# Substitutions in a nanobody directed at filamentous hemagglutinin

The starting design was a 119-residue nanobody (VHH), modelled against a largely helical surface of filamentous hemagglutinin from Gammaproteobacteria. The target sequence may represent a single domain of that protein.

Target: MQRLDAGDEFNKVQSKNYPNNEVYIQRPDGNGYYRVDSYNPIKGEIVSRKLTQLSEVSEATAKSYISEAITKYPSGATIAKVPSSGSLGGQKLQGTVILEVPPQNGVIPKAILDSANKAGVLIRDTNGKVY

Starting design: EVKLVESGGGLVQPGGSLRLSCAASGFDVYDYPTGWYRQTPGKQRDLVADIYRFDLTIYGDSVKGRFTISRDNTKNTVYLQMNSLKPEDTAVYYCARKDFYDDGDEKYWGQGTQVTVSS

Here is the predicted structure of the unmutated complex.
């Protein structure tokens, strides 16, 4: 078994809290897939997970996590018909995009909170705290 | 085919302004982060500005407050308004589209437009 990095371990541990993980989404151009870290269609949770402290990275880096999530998981994206999708295959992705992070040690800069709010992205830690 | 065509570069005096345009085809500029990078000889291309869905914008530290990125979805065009230009802004400016692949990000590049700020 190859050694997992800390982000992969974080993702593996937190995925246990969700009914669907590693969900493949059709790309807009039809070439290949994006992958959602976790997905709960009942609660409407589309999870992009980052092992990061938003107060300790550059503003550009923090905004890029938000940008990545809304680029990959637009409302109405089609879940790919692959074996791992099960009964979800062909259904449309629905819910709120959540940037899931570990508990934050510092104050998240206002610019990042405003960017998330503008993009409709909820920042939530692994304890359920919404920022 | 993805295509990005830059225009609007030129020679300008310090303190002046320029507006760059990036006409895109083969994709909708709303669907992918599309923005601007710049390069001086012998150096890597540095982020200048990027624009995403919902007009989320990202700026490089050296241009923040002086440059403004915007987008016209009906013309499928991204703009860079450059104000208060300095000699250190002299570079080739490239339009780029970013995509997020599972095994890494990649960018699609235009051919670039020269901006020269000279006193």
């Amino acid at each position: 078994m190859q050694r997992l990095d800390a982000g992969d371990e974080f993702n593996k541990v937190q995925s246990k809290n969700y009914p669907n993980n590693e969900v493949y989404i059709q790309r807009p151009d039809g070439n290949g897939y994006y992958r959602v870290d976790s997905y709960n269609p009942i609660k409407g949770e589309i999870v992009s997970r980052k092992l990061t402290q938003l107060s300790e990275v550059s503003e550009a880096t923090a905004k890029s996590y938000i940008s990545e999530a809304i680029t990959k998981y637009p409302s109405g994206a089609t879940i790919a018909k692959v074996p791992s999708s099960g009964s979800l295959g062909g259904q449309k992705l629905q819910g709120t995009v959540i940037l899931e992070v570990p508990p934050q040690n510092g104050v998240i800069p206002k610019a990042i909170l405003d960017s998330a709010n503008k993009a409709g992205v909820l920042i939530r830690d692994t304890n359920g705290k919404v920022y | 085919e993805v295509k990005l065509v830059e225009s609007g570069g030129g020679l300008v005096q310090p303190g002046g302004s320029l507006r760059l345009s990036c006409a895109a085809s083969g994709f909708d500029v709303y669907d992918y982060p599309t923005g601007w990078y710049r390069q001086t000889p012998g150096k890597q291309r540095d982020l200048v500005a990027d624009i995403y869905r919902f007009d989320l914008t990202i700026y490089g530290d050296s241009v923040k407050g002086r440059f403004t990125i915007s987008r016209d979805n009906t013309k499928n065009t991204v703009y860079l308004q450059m104000n208060s230009l300095k000699p250190e802004d002299t570079a080739v400016y490239y339009c780029a589209r970013k995509d997020f692949y599972d095994d890494g990000d990649e960018k699609y590049w235009g051919q670039g437009t020269q901006v020269t700020v000279s006193s």

All structures and effects on binding described here were computed predictions, not measurements. Residues are numbered sequentially along each chain, with no antibody numbering scheme.

The binder's CDR2 loop lay along the target helix that includes E59 through K72. Binder Y52 rested on target S67, binder I58 on target A60, K63 and S64, and binder F54 on target I70 and A119. Binder R53 hydrogen-bonded to the backbone of target I70. From CDR3, F100 covered target E68, T71 and K72, while binder D99 paired with target R27. The framework added a salt bridge from its K64 to target E59.

## Step 1: I58Q and D102W

With I58Q in CDR2 and D102W in CDR3, the nanobody was predicted to bind more weakly than the starting design. The isoleucine had packed against target A60, K63 and S64, whereas the aspartate had only grazed target R35. The variant could not be placed reliably, so its contacts were unknown. A polar glutamine may have suited the helix less well, or the bulky tryptophan may have disturbed CDR3. Neither was kept.

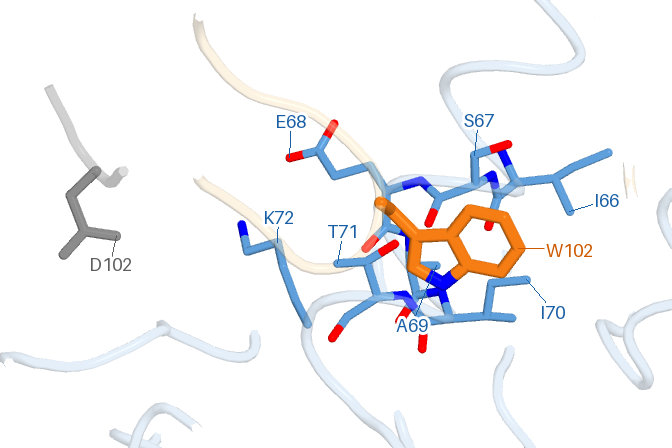
Binder D102W is shown with the variant laid onto the earlier design's pose, the old side chain in gray, the new one in orange and target residues I66 through K72 in blue. The close-ups each come from a single predicted structure, whose polar contacts are dashed; the text follows the consensus of the predictions, so the two can differ.

## Step 2: P33I and D102S

Predicted affinity fell when P33I in CDR1 was combined with D102S in CDR3. The proline had leaned on target T71, and no dependable pose emerged to show what replaced that contact. Proline restrains the backbone, so its loss may have loosened CDR1, but serine also removed a negative charge near target R35. The two effects could not be separated, and the starting sequence remained the working design.

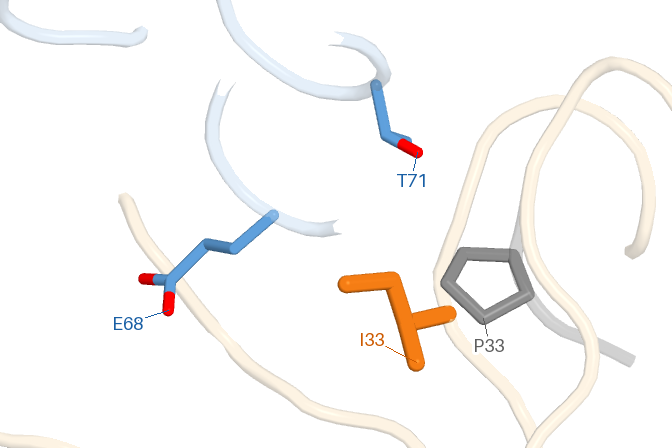
Binder P33I is shown beside target E68 and T71.

## Step 3: Y52F

The single CDR2 substitution Y52F gave weaker predicted binding. Tyrosine had lain against target S67, while the phenylalanine variant had no well-defined position on the target. The two side chains differ only by a hydroxyl, which suggests that a large ring without a polar group was poorly suited to this spot beside a serine. Tyrosine was retained.

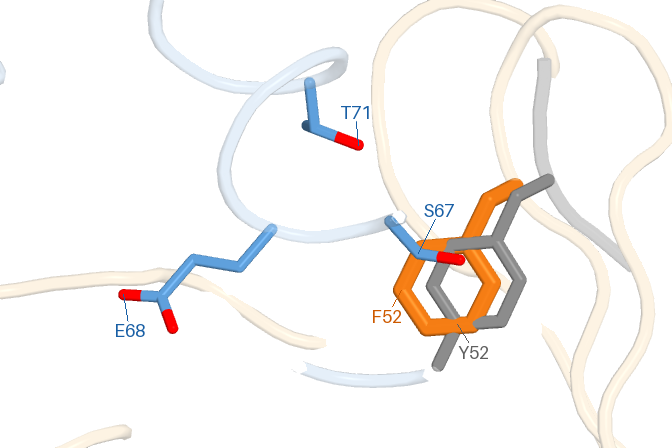
Binder Y52F appears with target S67, E68 and T71.

## Step 4: F100R and D102K

A variant carrying F100R and D102K, both in CDR3, was predicted to bind more weakly. The phenylalanine had spread across target E68, T71 and K72, with its backbone hydrogen-bonded to target R27. The new arrangement was too uncertain to interpret. Losing the aromatic surface was one plausible cost, and adding positive charge near target R27, R35 and K72 was another. The pair was set aside.

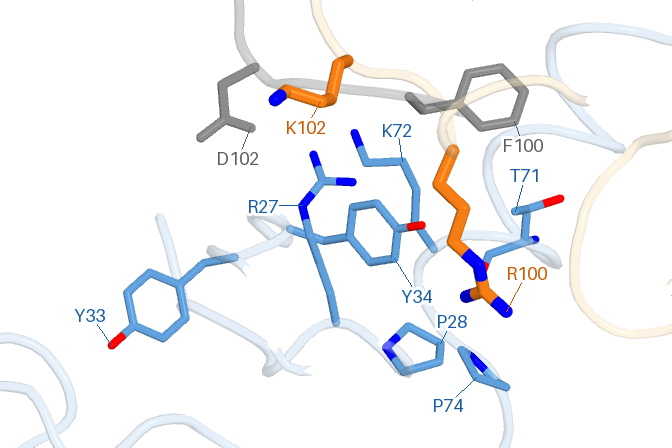
Binder F100R and D102K are overlaid on the earlier design's pose, among target residues including R27, Y34, T71 and K72.

## Step 5: D99I

D99I in CDR3 lowered predicted affinity. The aspartate had formed a salt bridge with target R27 and a hydrogen bond with target Y34, although it also sat near the like charge of target D29. No trustworthy pose was obtained with isoleucine, whose side chain can make neither bond. Those polar interactions probably outweighed any repulsion, and the aspartate stayed.

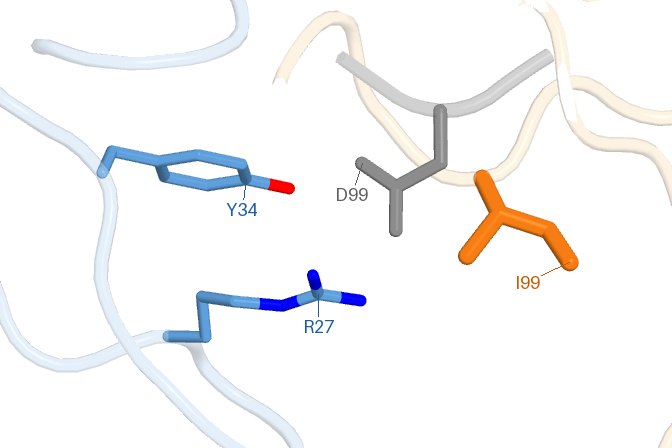
Binder D99I is drawn with target R27 and Y34.

## Step 6: E106R

With E106R in CDR3, the nanobody was predicted to bind far more tightly. Neither glutamate nor arginine made a lasting contact with the target, and the contact gained lay elsewhere, where binder D99 now packed against target Y34. The charge reversal may have altered the loop's preferred shape or the overall electrostatics, but the contacts alone did not explain so large an effect. E106R entered the working design.

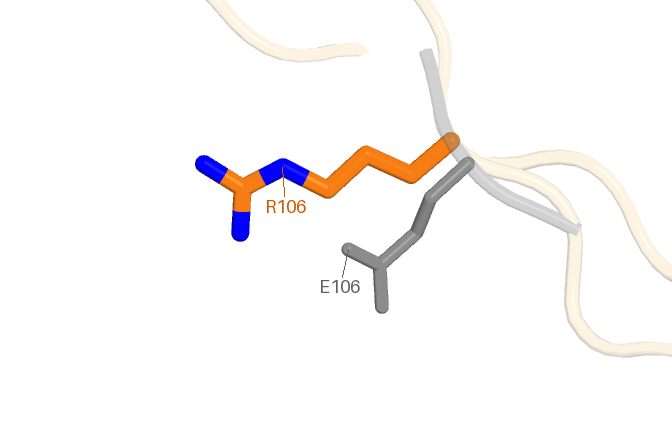
Binder E106R is shown with no target residue near enough to draw.

## Step 7: D28T and K107Y

Predicted affinity rose when D28T in CDR1 and K107Y in CDR3 were added together. Neither position engaged the target consistently, before or after, so direct contacts offered no explanation. Each substitution exchanged a charged side chain for a neutral one and might have acted through loop conformation, but neither could be credited alone. Both were carried forward alongside E106R.

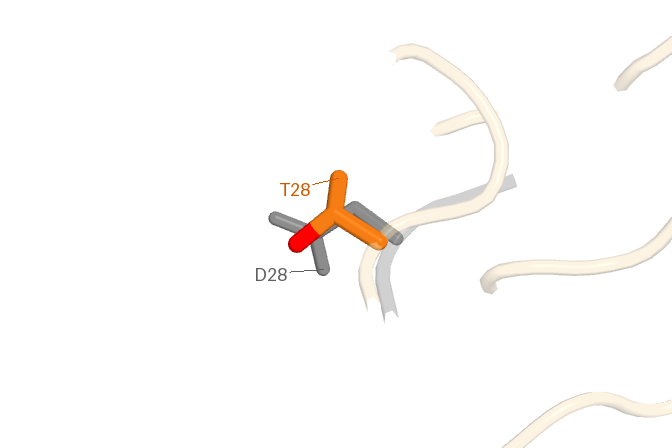
Binder D28T is shown without target residues, as none lies close by.

## Step 8: F54D

Predicted binding was weaker after the CDR2 substitution F54D. Phenylalanine had bridged target I70 and A119, and in the working design its backbone hydrogen-bonded to target K118. Aspartate merely brushed that lysine. New CDR1 contacts appeared, from binder D31 to target P28 and from binder Y32 to target D29, but apparently did not compensate. A small charged group seemed a poor cover for this nonpolar patch, and phenylalanine was kept.

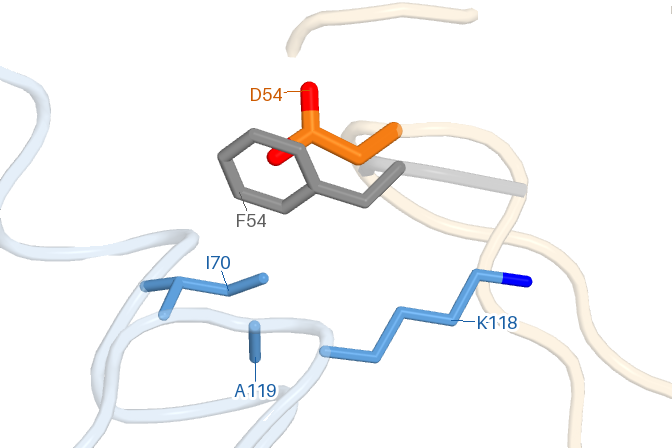
Binder F54D is seen with target I70, K118 and A119.

## Step 9: Y52R

Y52R in CDR2 caused a large fall in predicted affinity. In the working design, tyrosine packed against target S67 and I70 and hydrogen-bonded to the backbone of target K63. Arginine instead lay against target S64 and S67, forming hydrogen bonds to both.

Elsewhere, packing was lost between binder P33 and target T71, binder L56 and target A119, and binder D99 and target Y34. Target R27 gained a hydrogen bond from binder Y101 but also came near the like charge of binder R97. The long, charged side chain appeared to have won its local bonds at the expense of the wider fit, and it was not adopted.

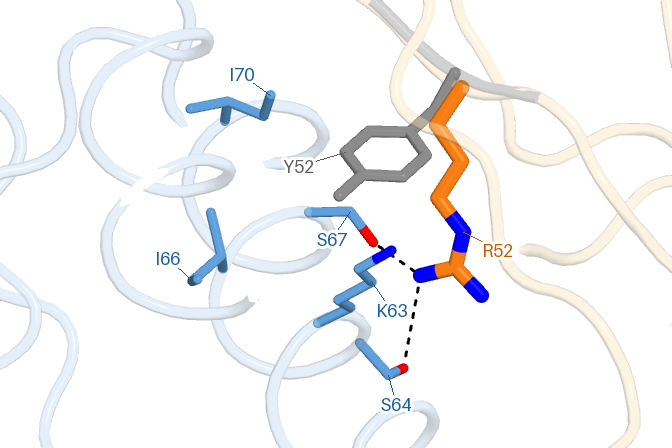
Binder Y52R is shown against target K63, S64, I66, S67 and I70.

## Step 10: Y52H

Y52H left predicted binding about the same. Histidine packed against target S67 and hydrogen-bonded to it. Binder L56 moved from target K118 and A119 toward target I66 and S67, and a backbone hydrogen bond from binder T57 to target K63 appeared as the one from binder F54 to target K118 disappeared. The smaller polar ring seemed to allow an even trade of contacts. The working design kept tyrosine.

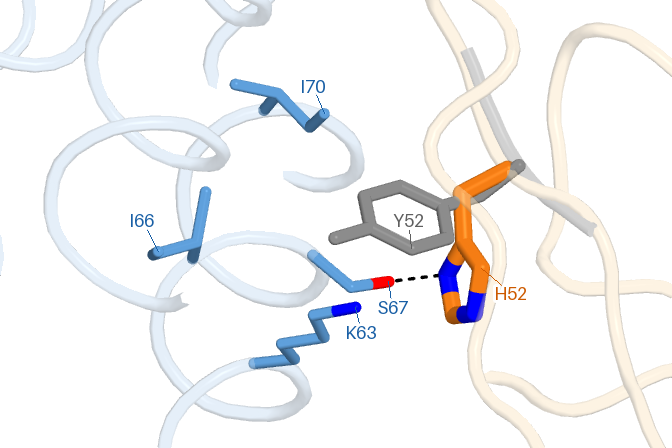
Binder Y52H appears beside target K63, I66, S67 and I70.

## Step 11: R53G and Y101L

Combining R53G in CDR2 with Y101L in CDR3 made predicted binding much weaker. Arginine had packed against target I70 and bonded to its backbone, and tyrosine had rested on target R27. Their replacements hardly reached those partners. Backbone hydrogen bonds from binder F54 to target K118 and from binder F100 to target R27 also vanished, although binder Y32 gained bonds to target D29. Both loops probably lost support, with neither substitution identifiable as the main cause. Both were discarded.

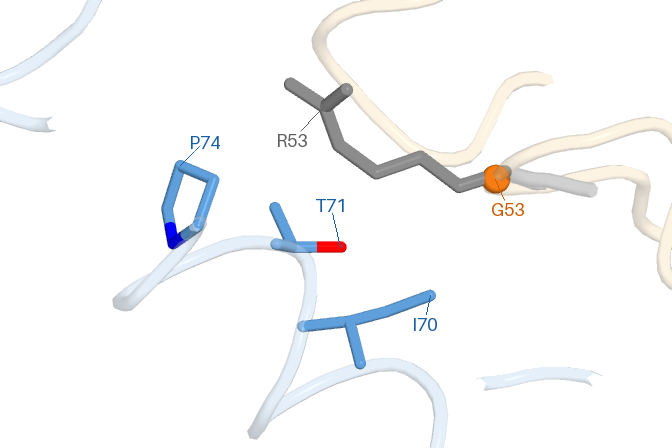
Binder R53G is drawn with target I70, T71 and P74.

## Step 12: I58F and F100S

The variant with I58F in CDR2 and F100S in CDR3 was predicted to bind far more weakly. The original side chains had held opposite ends of the target helix, isoleucine at A60, K63 and S64 and phenylalanine at E68, T71 and K72. The variant settled into no reliable pose. Extra bulk at one end, lost surface at the other, or both could have been responsible. The working design was unchanged.

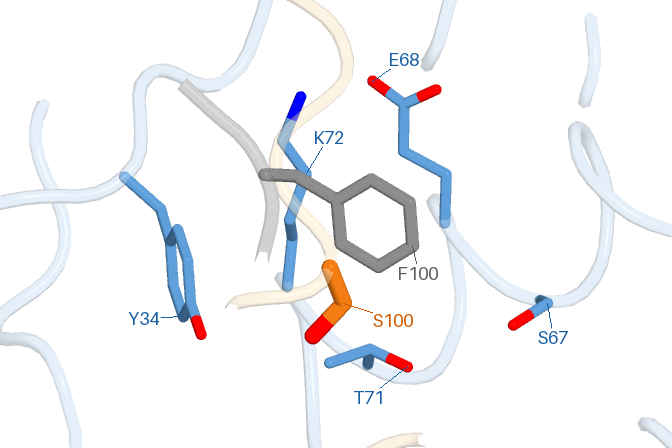
Binder F100S is overlaid on the earlier design's pose, with target Y34, S67, E68, T71 and K72.

## Step 13: F100P

Predicted affinity dropped sharply with F100P in CDR3. Proline still touched target T71 and K72 but lost target E68 and the backbone hydrogen bond to target R27. CDR2 also gave up contacts, including those of binder Y52 with target I70 and binder R53 with that residue's backbone. Proline offers less surface than phenylalanine, restricts the backbone and has no amide hydrogen, any of which may have mattered. It was not carried forward.

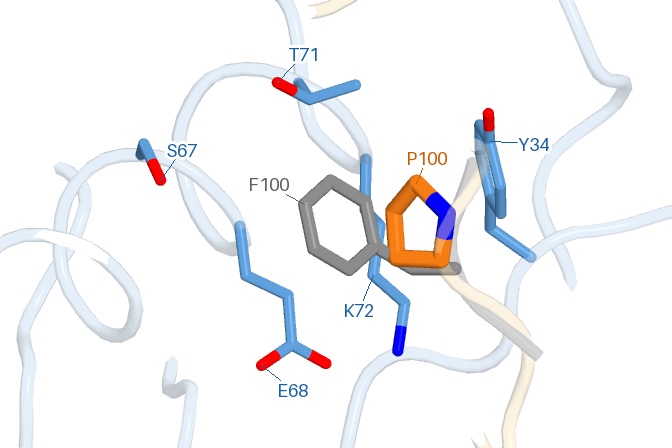
Binder F100P is shown with target Y34, S67, E68, T71 and K72.

## Step 14: I58F

On its own, I58F gave far weaker predicted binding. Where isoleucine had fitted against target A60, K63 and S64, phenylalanine reached only the lysine. Both side chains are hydrophobic, so shape was the likely difference, with a compact branched group fitting the helix better than a flat ring. This substitution could thus have accounted for a large fall in step 12, leaving the effect of F100S unresolved. Isoleucine stayed.

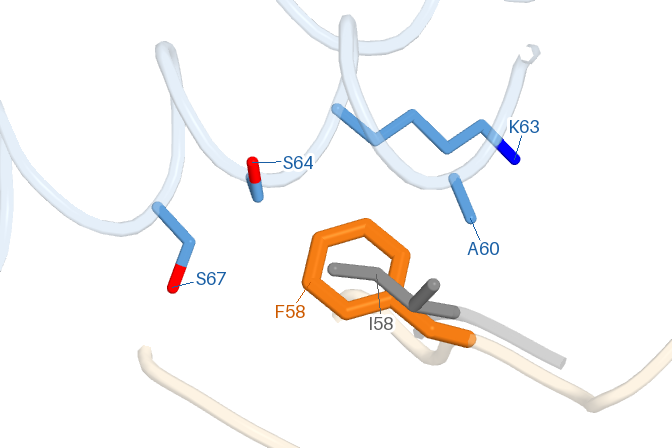
Binder I58F is seen beside target A60, K63, S64 and S67.

## Step 15: Y52A

With Y52A in CDR2, the nanobody was predicted to bind more tightly. Alanine gave up the tyrosine's contacts with target K63 and I70 and only skimmed target S67. However, binder L56 shifted from target K118 and A119 onto target I66 and I70, and the backbone hydrogen bond to target K118 passed from binder F54 to binder D55.

Removing the ring may have let the leucine settle onto a more hydrophobic surface. On this reading, position 52 tolerated a ring with a polar group, as in tyrosine or histidine, better than phenylalanine or the long arginine, but did not need a large side chain at all. Phenylalanine had been tested in an earlier background, which limits that comparison. Y52A joined the working design.

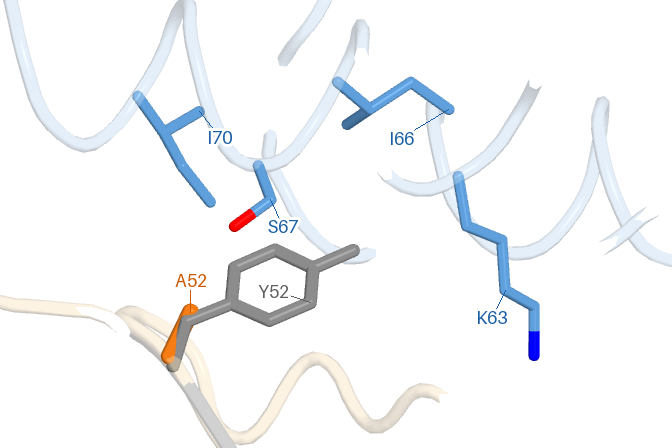
Binder Y52A is drawn with target K63, I66, S67 and I70.

## Step 16: L56F

Predicted affinity was essentially unchanged by L56F in CDR2. Phenylalanine kept the leucine's contacts with target I66, S67, I70 and S115 and extended to target K63 and A119, while binder Y32 reached target P28 and D29. In exchange, binder F54 left target A119, and binder D55 and T57 lost their backbone hydrogen bonds to target K118 and K63, respectively. Broader packing seemed to be offset by these losses, and leucine was retained.

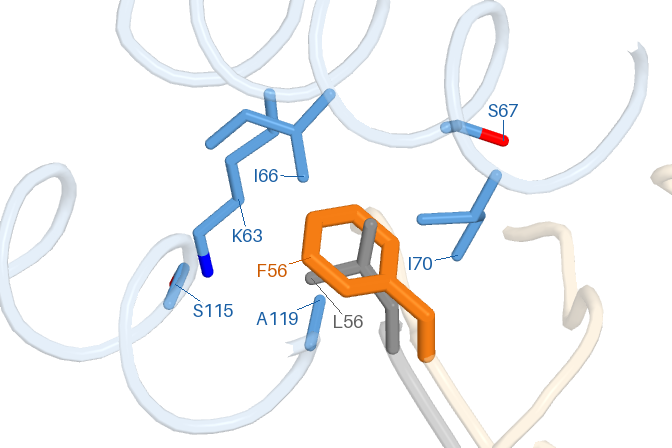
Binder L56F appears among target K63, I66, S67, I70, S115 and A119.

## Step 17: R53Y

R53Y in CDR2 made predicted binding much weaker. Arginine had packed against target I70, and tyrosine added target T71 and P74. Yet binder L56 came away from target I70, binder T57 lost its backbone bond to target K63, and binder D99 stopped packing against target Y34. The rigid ring may have displaced both loops in a way the flexible arginine did not. The substitution was dropped.

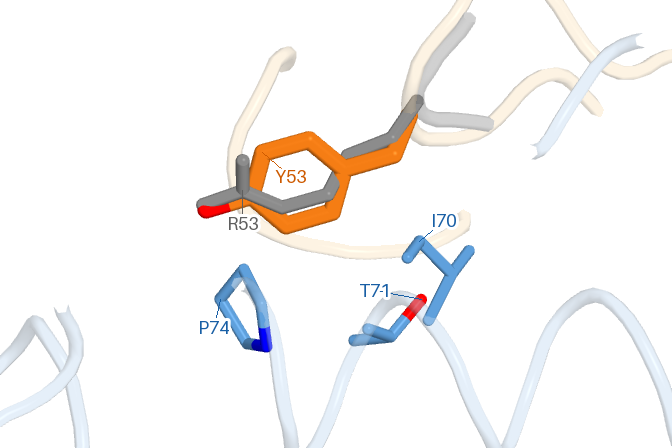
Binder R53Y is shown with target I70, T71 and P74.

## The design with D28T, Y52A, E106R and K107Y

The working design from step 15 ranked highest in the series and was predicted to bind far more tightly than the start.

Final design: EVKLVESGGGLVQPGGSLRLSCAASGFTVYDYPTGWYRQTPGKQRDLVADIARFDLTIYGDSVKGRFTISRDNTKNTVYLQMNSLKPEDTAVYYCARKDFYDDGDRYYWGQGTQVTVSS

Its interface was modelled with confidence. It preserved the main CDR2 and CDR3 contacts and included a salt bridge between binder D102 and target R35.

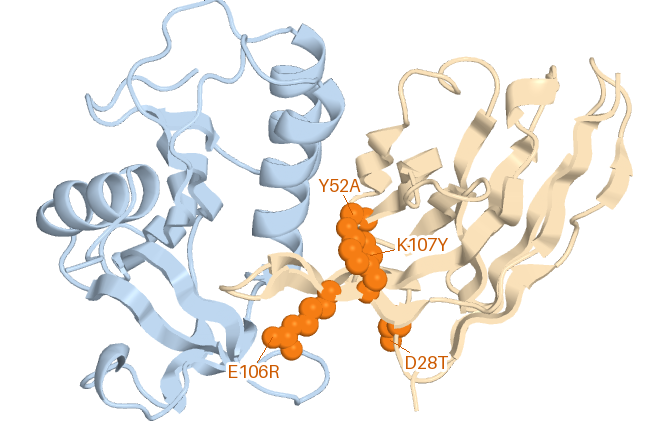
The whole final complex is shown with the target in pale blue, the binder in pale orange and the side chains that differ from the start as orange spheres.

## What the predictions favor against this target

On the target's helices, the predictions favor hydrophobic side chains of the appropriate shape. These are a branched isoleucine at binder position 58 against target A60, K63 and S64, phenylalanine at binder 54 over target I70 and A119, and phenylalanine at binder 100 across target E68, T71 and K72. Binder position 56 accepts leucine or phenylalanine, and alanine is preferred at 52, perhaps because it leaves room for that neighbour.

Around this core, they favor aspartate at binder 99 for target R27 and Y34, and arginine at binder 53 beside target I70. The salt bridges from binder K64 and D102 complement the target's charges, though neither was tested alone. Away from direct contact, they favor binder R106 and the pair T28 and Y107, for reasons the contacts do not establish.

In the binder, the predictions argue against aspartate at 54, arginine or phenylalanine at 52, tyrosine at 53, phenylalanine at 58, isoleucine at 99 and proline at 100. More generally, they disfavor a side chain that gains contacts of its own while pulling the rest of CDR2 and CDR3 out of place.